# Mutations in a minibinder against a bacterial DUF6922 domain-containing protein

The target is a DUF6922 domain-containing protein from bacteria.

Target sequence: MEQSDNMVSNFIEKFSPHLFWDTDRSKLDWTKHRSYIVERVLEYGLFSDWQLLRSRLSVTEIAKLAKQFRQLDTKTLAFISAISNTPKEEFRCYNTKQSNQPHWNF

Starting binder sequence: SKELDELIEKLEKLLGGKKEDARAYLEKAEYVRQNKDEMSPEERKKAKKKLKKMHEKIMLLNLFLAIVSDPELSPAQKIRVLKQLLKIAEAQ

This is the structural model for those sequences.
Amino acid sequence: MEQSDNMVSNFIEKFSPHLFWDTDRSKLDWTKHRSYIVERVLEYGLFSDWQLLRSRLSVTEIAKLAKQFRQLDTKTLAFISAISNTPKEEFRCYNTKQSNQPHWNF
Amino acid sequence: SKELDELIEKLEKLLGGKKEDARAYLEKAEYVRQNKDEMSPEERKKAKKKLKKMHEKIMLLNLFLAIVSDPELSPAQKIRVLKQLLKIAEAQ
């Protein structure tokens, strides 16, 4: 008898409800959908949602996932880059959207 | 450390007004969540874009709290990251 959904669903249920408004939250699995969950927390999350991520993932692991995101706020990119010591140039979104809205120049 | 305390104080002053923005964000996010089925695809895309812009207004506050409260960041690491955060906050 598999009980992993119950244990994993309890962790998913701790995140703010608005993060997953366009999907069936009961079908999310931390192991399978980790990249998606991290992306939603970085796009729409509250401080408490970040704390939940950090309870499971190192800053290096978060950066590894975030490098592949097509969209990431410039402030969040700078933050992840700084805490993980990952150059901004390694992030996909830095090369596609950062140059259009440079908020860091001042 | 004195340097860390000074950085925290500066950022608290710069970010102190973001509580109203956080409340506005949550109200909008809840409205969109409750009303998504009544929105066209274009309206949902516009709402997501608006939410992202509103979330950006509270982003620095969220990041500040994340750095200050992290149990695994050393004071030196907090200083380095808070200096970067301060540069971003001052550019606004």
């Amino acid at each position: 008898m598999e009980q992993s959904d119950n244990m994993v669903s309890n962790f998913i249920e701790k995140f703010s409800p608005h993060l997953f408004w366009d999907t069936d939250r009961s079908k999310l699995d931390w192991t399978k959908h980790r990249s998606y969950i991290v992306e939603r927390v970085l796009e729409y999350g509250l401080f408490s949602d970040w704390q939940l991520l950090r309870s499971r993932l190192s800053v290096t692991e978060i950066a590894k996932l975030a490098k592949q995101f097509r969209q990431l706020d410039t402030k969040t990119l700078a933050f992840i880059s700084a805490i993980s010591n990952t150059p901004k140039e390694e992030f996909r979104c830095y090369n596609t959207k950062q140059s259009n809205q440079p908020h860091w120049n001042f | 450390s004195k340097e860390l305390d000074e950085l925290i104080e500066k950022l608290e002053k710069l970010l102190g007004g973001k509580k109203e923005d956080a409340r506005a964000y949550l109200e909008k996010a809840e409205y969109v969540r409750q009303n998504k089925d009544e929105m066209s695809p274009e309206e949902r895309k516009k709402a997501k874009k608006k939410l992202k812009k509103m979330h950006e207004k509270i982003m620095l506050l969220n990041l500040f709290l994340a750095i200050v409260s992290d149990p695994e960041l050393s004071p030196a690491q907090k200083i380095r990251v808070l200096k970067q955060l301060l540069k971003i906050a001052e550019a606004q």

All structures and binding outcomes described here are computed predictions, and none comes from a measurement.

## Round 1: A29H

Binder Ala29, in helix 1, rests against target His18. With histidine here, the design scores far below the starting binder, which remains the template, meaning the best design so far. His29 hydrogen-bonds to the His18 backbone and reaches target Trp21, so the penalty may reflect crowding that outweighs the added contacts.

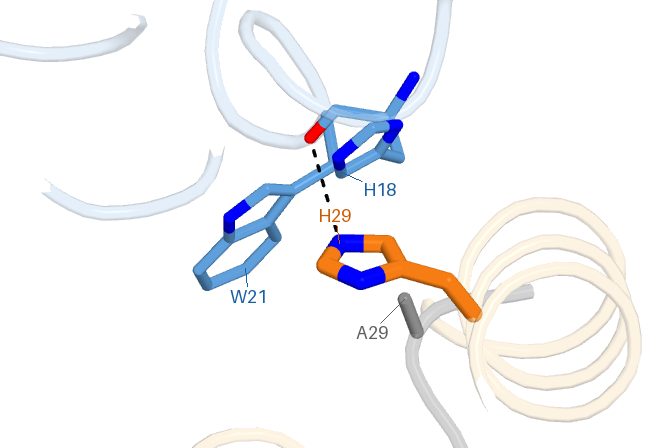
A29H with target His18 and Trp21, showing the old side chain in gray, the new one in orange and target residues in blue. Throughout, dashed lines are the polar contacts of just the one model drawn; some don't hold up in repeat predictions, and the text doesn't count them.

## Round 2: K52Q

In helix 2, binder Lys52 forms a salt bridge with target Glu43 and lies against target Tyr44. Predicted affinity is lower with glutamine. Gln52 hydrogen-bonds to Tyr44, but the salt bridge disappears, as does another between binder Lys48 and target Asp22. This acidic region probably prefers a positive charge.

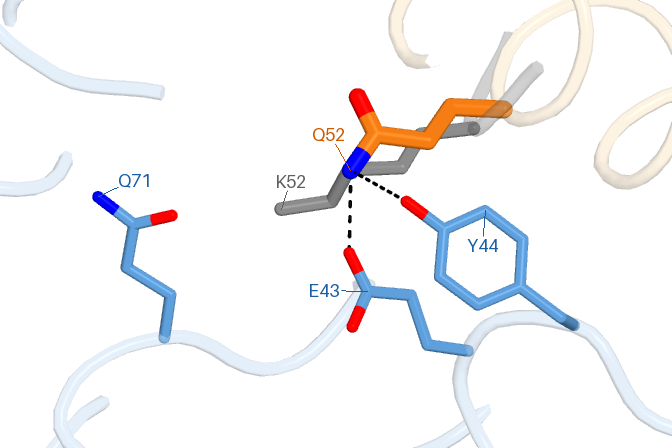
K52Q beside target Glu43, Tyr44 and Gln71.

## Round 3: M59A

Binder Met59, in helix 2, contacts target Asp73 and Lys75. The alanine variant scores about level with the template and is not kept. Ala59 only grazes Lys75, suggesting that the methionine contacts bring little net benefit.

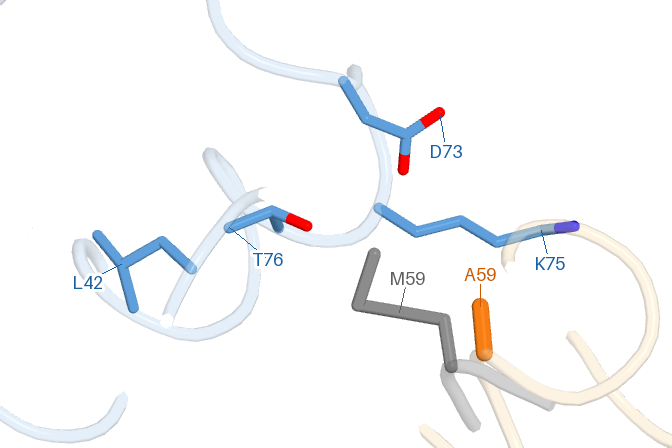
M59A with target Leu42, Asp73, Lys75 and Thr76.

## Round 4: A29E

Glutamate replaces binder Ala29, next to target His18. Predicted affinity is far lower. The model cannot place this binder reliably, so its contacts are unknown. Together with A29H, the result suggests that this position needs a small side chain.

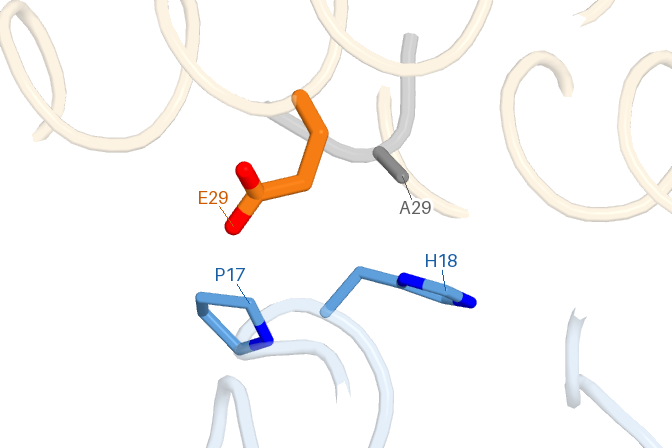
A29E near target Pro17 and His18.

## Round 5: E72K

Binder Glu72, in the loop after helix 2, makes a salt bridge with target Arg54. Reversing its charge leaves predicted affinity about the same, and the template stands. Lys72 hydrogen-bonds to the Arg54 backbone, which may offset the lost charge pair.

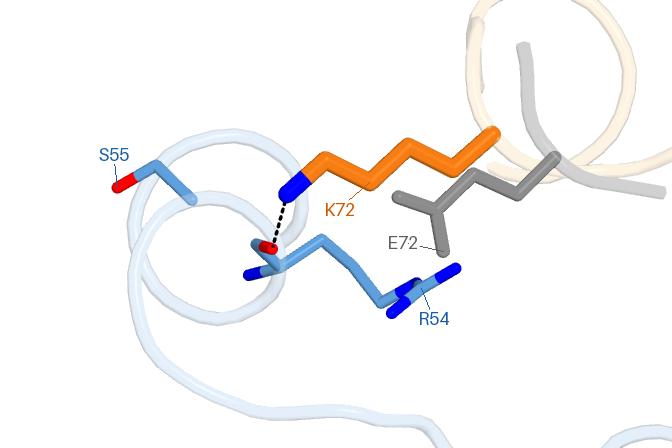
E72K beside target Arg54 and Ser55.

## Round 6: K87E

Binder Lys87, in helix 3, has no persistent contact with the target. The mutation scores roughly even with the template and is set aside. Glu87 also stays off the interface, which probably explains the tolerance.

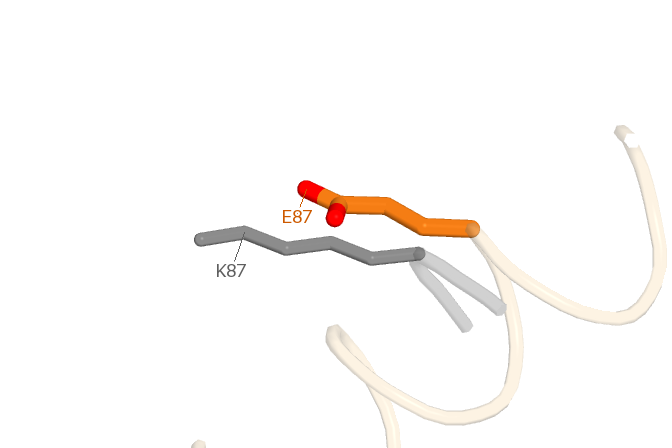
K87E, with no target residue near enough to show.

## Round 7: K36R

Binder Lys36, in helix 1, leans on target Trp21. Arginine makes little difference to predicted affinity and is not adopted. It keeps that contact and hydrogen-bonds to the Trp21 backbone, while binder Ser69 meets target Phe47. These additions apparently contribute little.

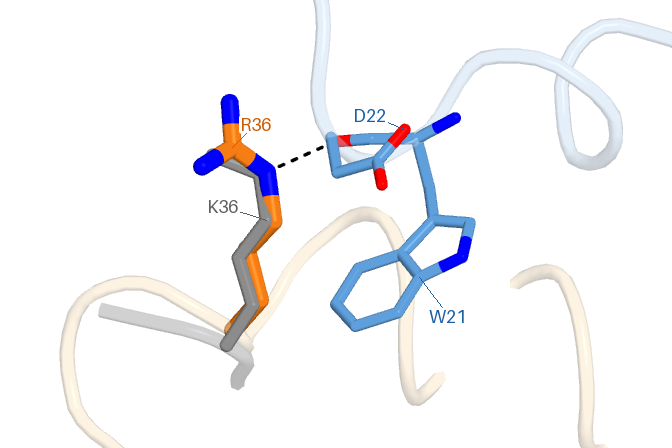
K36R with target Trp21 and Asp22.

## Round 8: K52R

Arginine replaces binder Lys52, the partner of target Glu43 and Tyr44. The mutation is predicted to stabilize the complex, and this design becomes the template. Arg52 stays against Tyr44 but pairs with target Asp73 in place of Glu43. Binder Glu56 gains contact with target Lys75, while binder Tyr25 loses its hydrogen bond to target His18. Arginine may help by retaining the positive charge while offering longer reach and a flat group suited to aromatic neighbors.

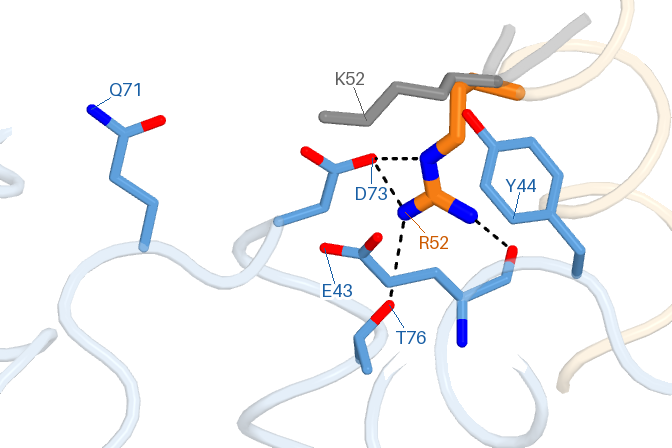
K52R among target Glu43, Tyr44, Gln71, Asp73 and Thr76.

## Round 9: L65Q

Binder Leu65, in helix 2, sits against target Phe47. Glutamine scores far below the template. It still touches Phe47, but a polar amide is probably a poor substitute for leucine against this ring. Other contacts also go, including the salt bridge from binder Arg52 to target Asp73.

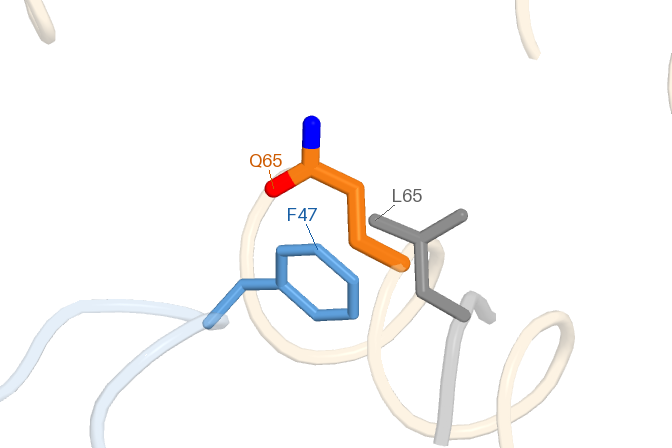
L65Q beside target Phe47.

## Round 10: E72K

In the template carrying K52R, binder Glu72 only brushes target Arg54, Ser58 and Val59. Here, lysine lowers predicted affinity. It again hydrogen-bonds to the Arg54 backbone, but the binder shifts on the target, gaining some contacts and losing others, including the bridge from binder Arg52 to target Asp73. That rearrangement may explain why a previously neutral mutation now carries a cost.

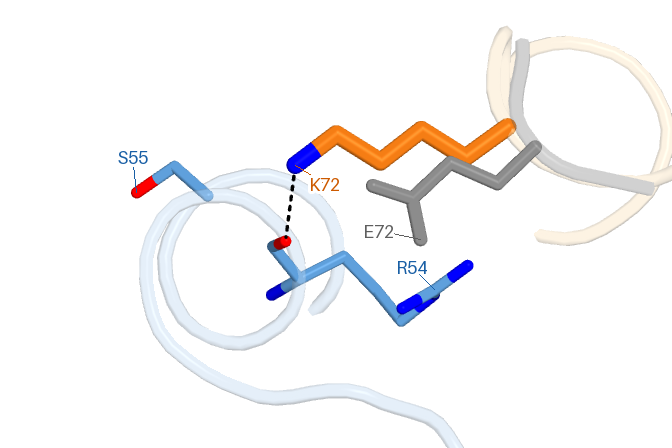
E72K with target Arg54 and Ser55, with the old binder superimposed on the new pose.

## Round 11: M59F

Binder Met59 now touches target Lys75, Thr76 and Phe79. Phenylalanine is predicted to destabilize the complex. Of those three partners it keeps only Lys75, and neighboring contacts rearrange, with binder His55 no longer nestling against target Glu43. Since alanine is tolerated in round 3, the likely problem is the rigid bulk of the ring.

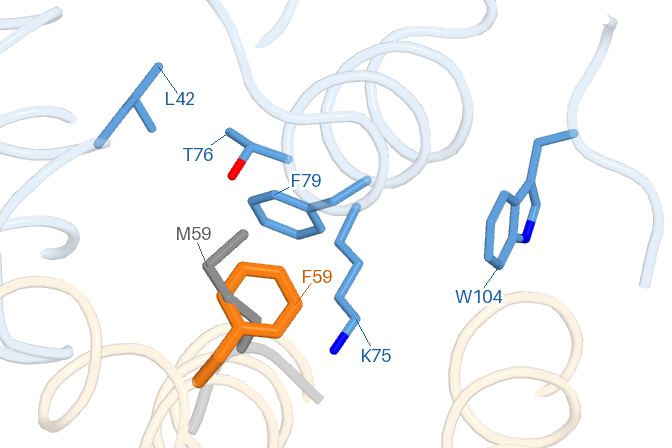
M59F among target Leu42, Lys75, Thr76, Phe79 and Trp104.

## Round 12: R44Y

Binder Arg44, in helix 2, lies against target Trp21. Predicted affinity is much lower with tyrosine. The new side chain touches and hydrogen-bonds to Trp21, but binder Val32 loses contact with that residue and binder Arg52 loses its salt bridge. A flexible, positive side chain may suit the tryptophan better than a second ring does.

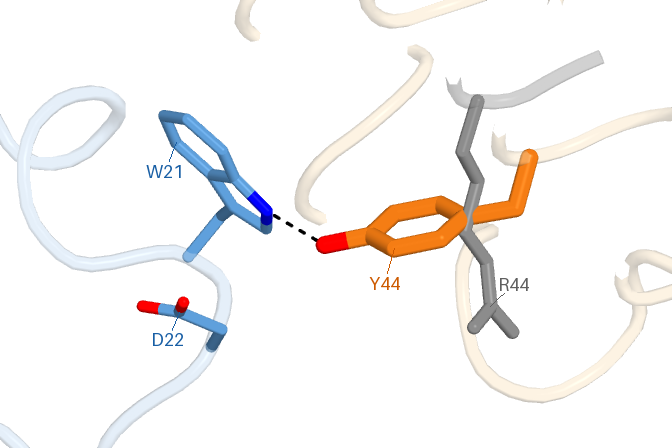
R44Y beside target Trp21 and Asp22.

## Round 13: L63H

Binder Leu63, in helix 2, contacts target Phe79, Ala82 and Phe106. The histidine variant scores above the template and replaces it. His63 lies against target Lys75 and Phe79, and binder Met59, Leu60 and Ile67 gain contacts with target Asp73, Lys75 and Phe79, respectively. A polar ring may suit this boundary between charged and aromatic surface. The bridge from binder Arg52 to Asp73 is among the contacts lost, so it appears dispensable.

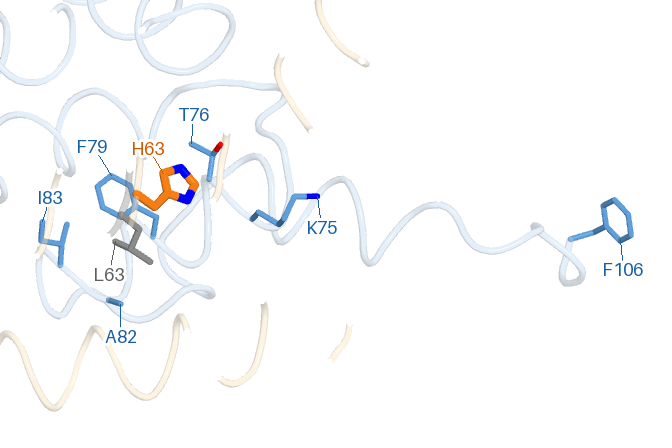
L63H with target Lys75, Thr76, Phe79, Ala82, Ile83 and Phe106.

## Round 14: Y25W

Binder Tyr25, in helix 1, touches target His18, Tyr44 and Leu46 and hydrogen-bonds to the Tyr44 backbone. Tryptophan is predicted to destabilize the complex strongly. It keeps all three neighbors but loses the hydrogen bond, and binder His55 loses its packing against target Glu43. The tyrosine hydroxyl, the smaller ring or both probably matter.

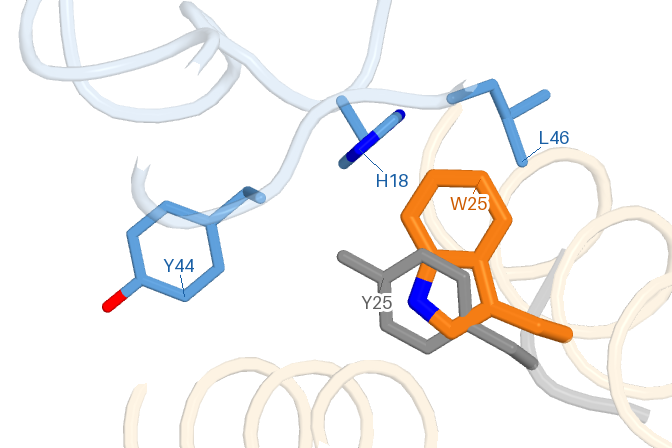
Y25W among target His18, Tyr44 and Leu46.

## Round 15: A66Q

Binder Ala66, in helix 2, meets target Trp50 and Phe79. The glutamine design scores far below the template. Gln66 adds contact with target Phe47, but binder Met59 and Ile88 both lose target Lys75. A longer, polar side chain probably fits poorly among these aromatic rings.

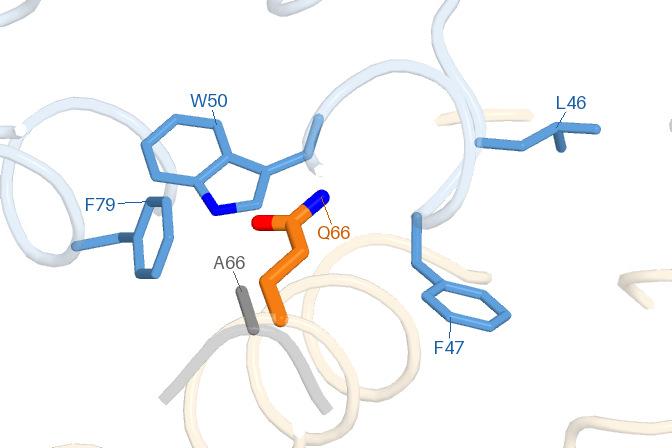
A66Q with target Leu46, Phe47, Trp50 and Phe79.

## Round 16: E56S

Binder Glu56, in helix 2, sits near the like charge of target Asp73. Predicted affinity is essentially unchanged with serine, so the template stays. Ser56 removes that charge and makes only glancing contact with target Lys75, suggesting that any repulsion is minor.

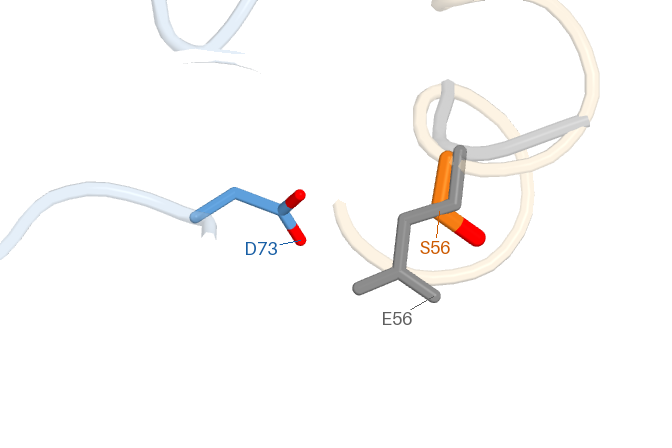
E56S near target Asp73.

## Round 17: K48R

Binder Lys48, in helix 2, flanks target Trp21. Arginine scores on a par with the template and is not carried forward. Arg48 makes the same contact, so either long, positive side chain seems to serve.

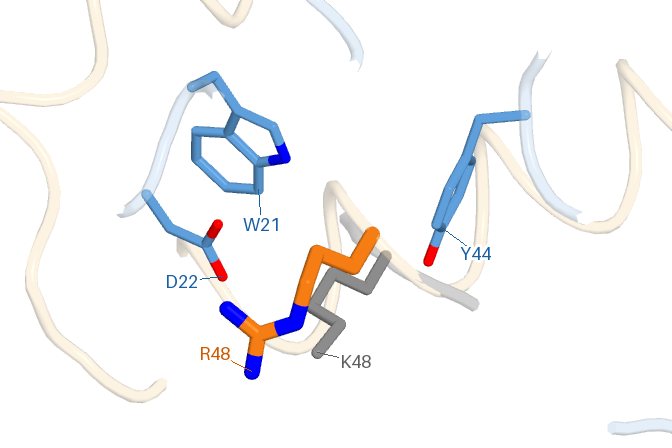
K48R with target Trp21, Asp22 and Tyr44.

## Round 18: V81R

Binder Val81, in helix 3, rests on target Ala82 and Ile83. With arginine, predicted affinity is lower. Arg81 hydrogen-bonds to the backbone of both residues, while binder Leu60 and His63 lose contact with target Lys75. The new bonds apparently do not repay the loss of compact hydrophobic packing.

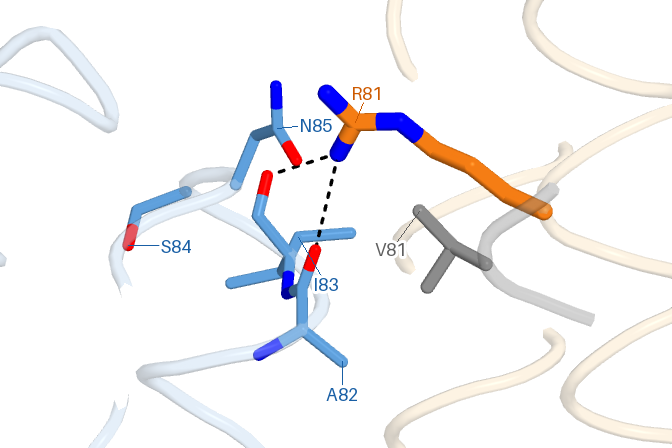
V81R beside target Ala82, Ile83, Ser84 and Asn85.

## The design with K52R and L63H

The best design carries K52R and L63H. It scores far above the starting binder, and its interface is predicted with confidence.

Final binder sequence: SKELDELIEKLEKLLGGKKEDARAYLEKAEYVRQNKDEMSPEERKKAKKKLRKMHEKIMLLNHFLAIVSDPELSPAQKIRVLKQLLKIAEAQ

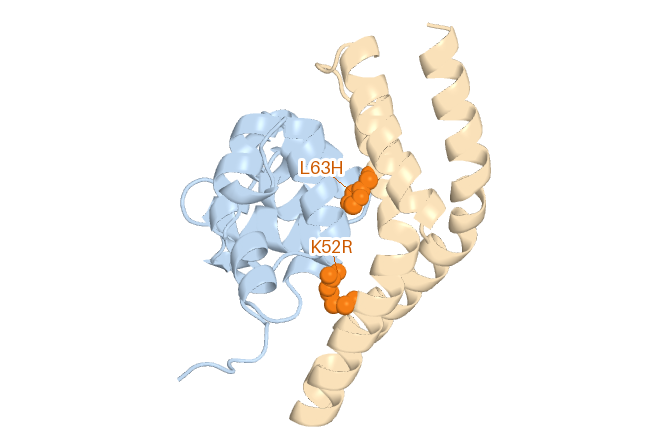
The whole final complex, with the target in pale blue, the binder in pale orange and the K52R and L63H side chains as orange spheres.

## What the predictions favor

The modelled interface rests mainly on binder helices 1 and 2, which cover a largely aromatic target surface. In helix 1, the predictions favor Tyr25, which hydrogen-bonds to the backbone of target Tyr44, and a small Ala29 against target His18. In helix 2, they favor Arg44 on target Trp21, Arg52 beside target Glu43 and Tyr44, and His63 against target Lys75 and Phe79. Nonpolar binder residues complete the fit: Leu65 on target Phe47, Ala66 against target Trp50 and Phe79, and Val81 from helix 3 on target Ala82 and Ile83. Binder His55 and Asn62 hydrogen-bond to the target backbone, but their importance is untested.

The largest predicted penalties come from enlarging binder Ala29 or Ala66, making Leu65 polar, or introducing Y25W or R44Y. Smaller ones follow a neutral amide at binder position 52, a bulky ring at 59 or arginine at 81. Positions 36, 48, 56 and 87 tolerate the mutations tried, whereas the effect of charge reversal at 72 depends on the template. Several mutations add a hydrogen bond yet lower predicted affinity, so the predictions favor matching side-chain size and chemistry to each site over simply adding contacts.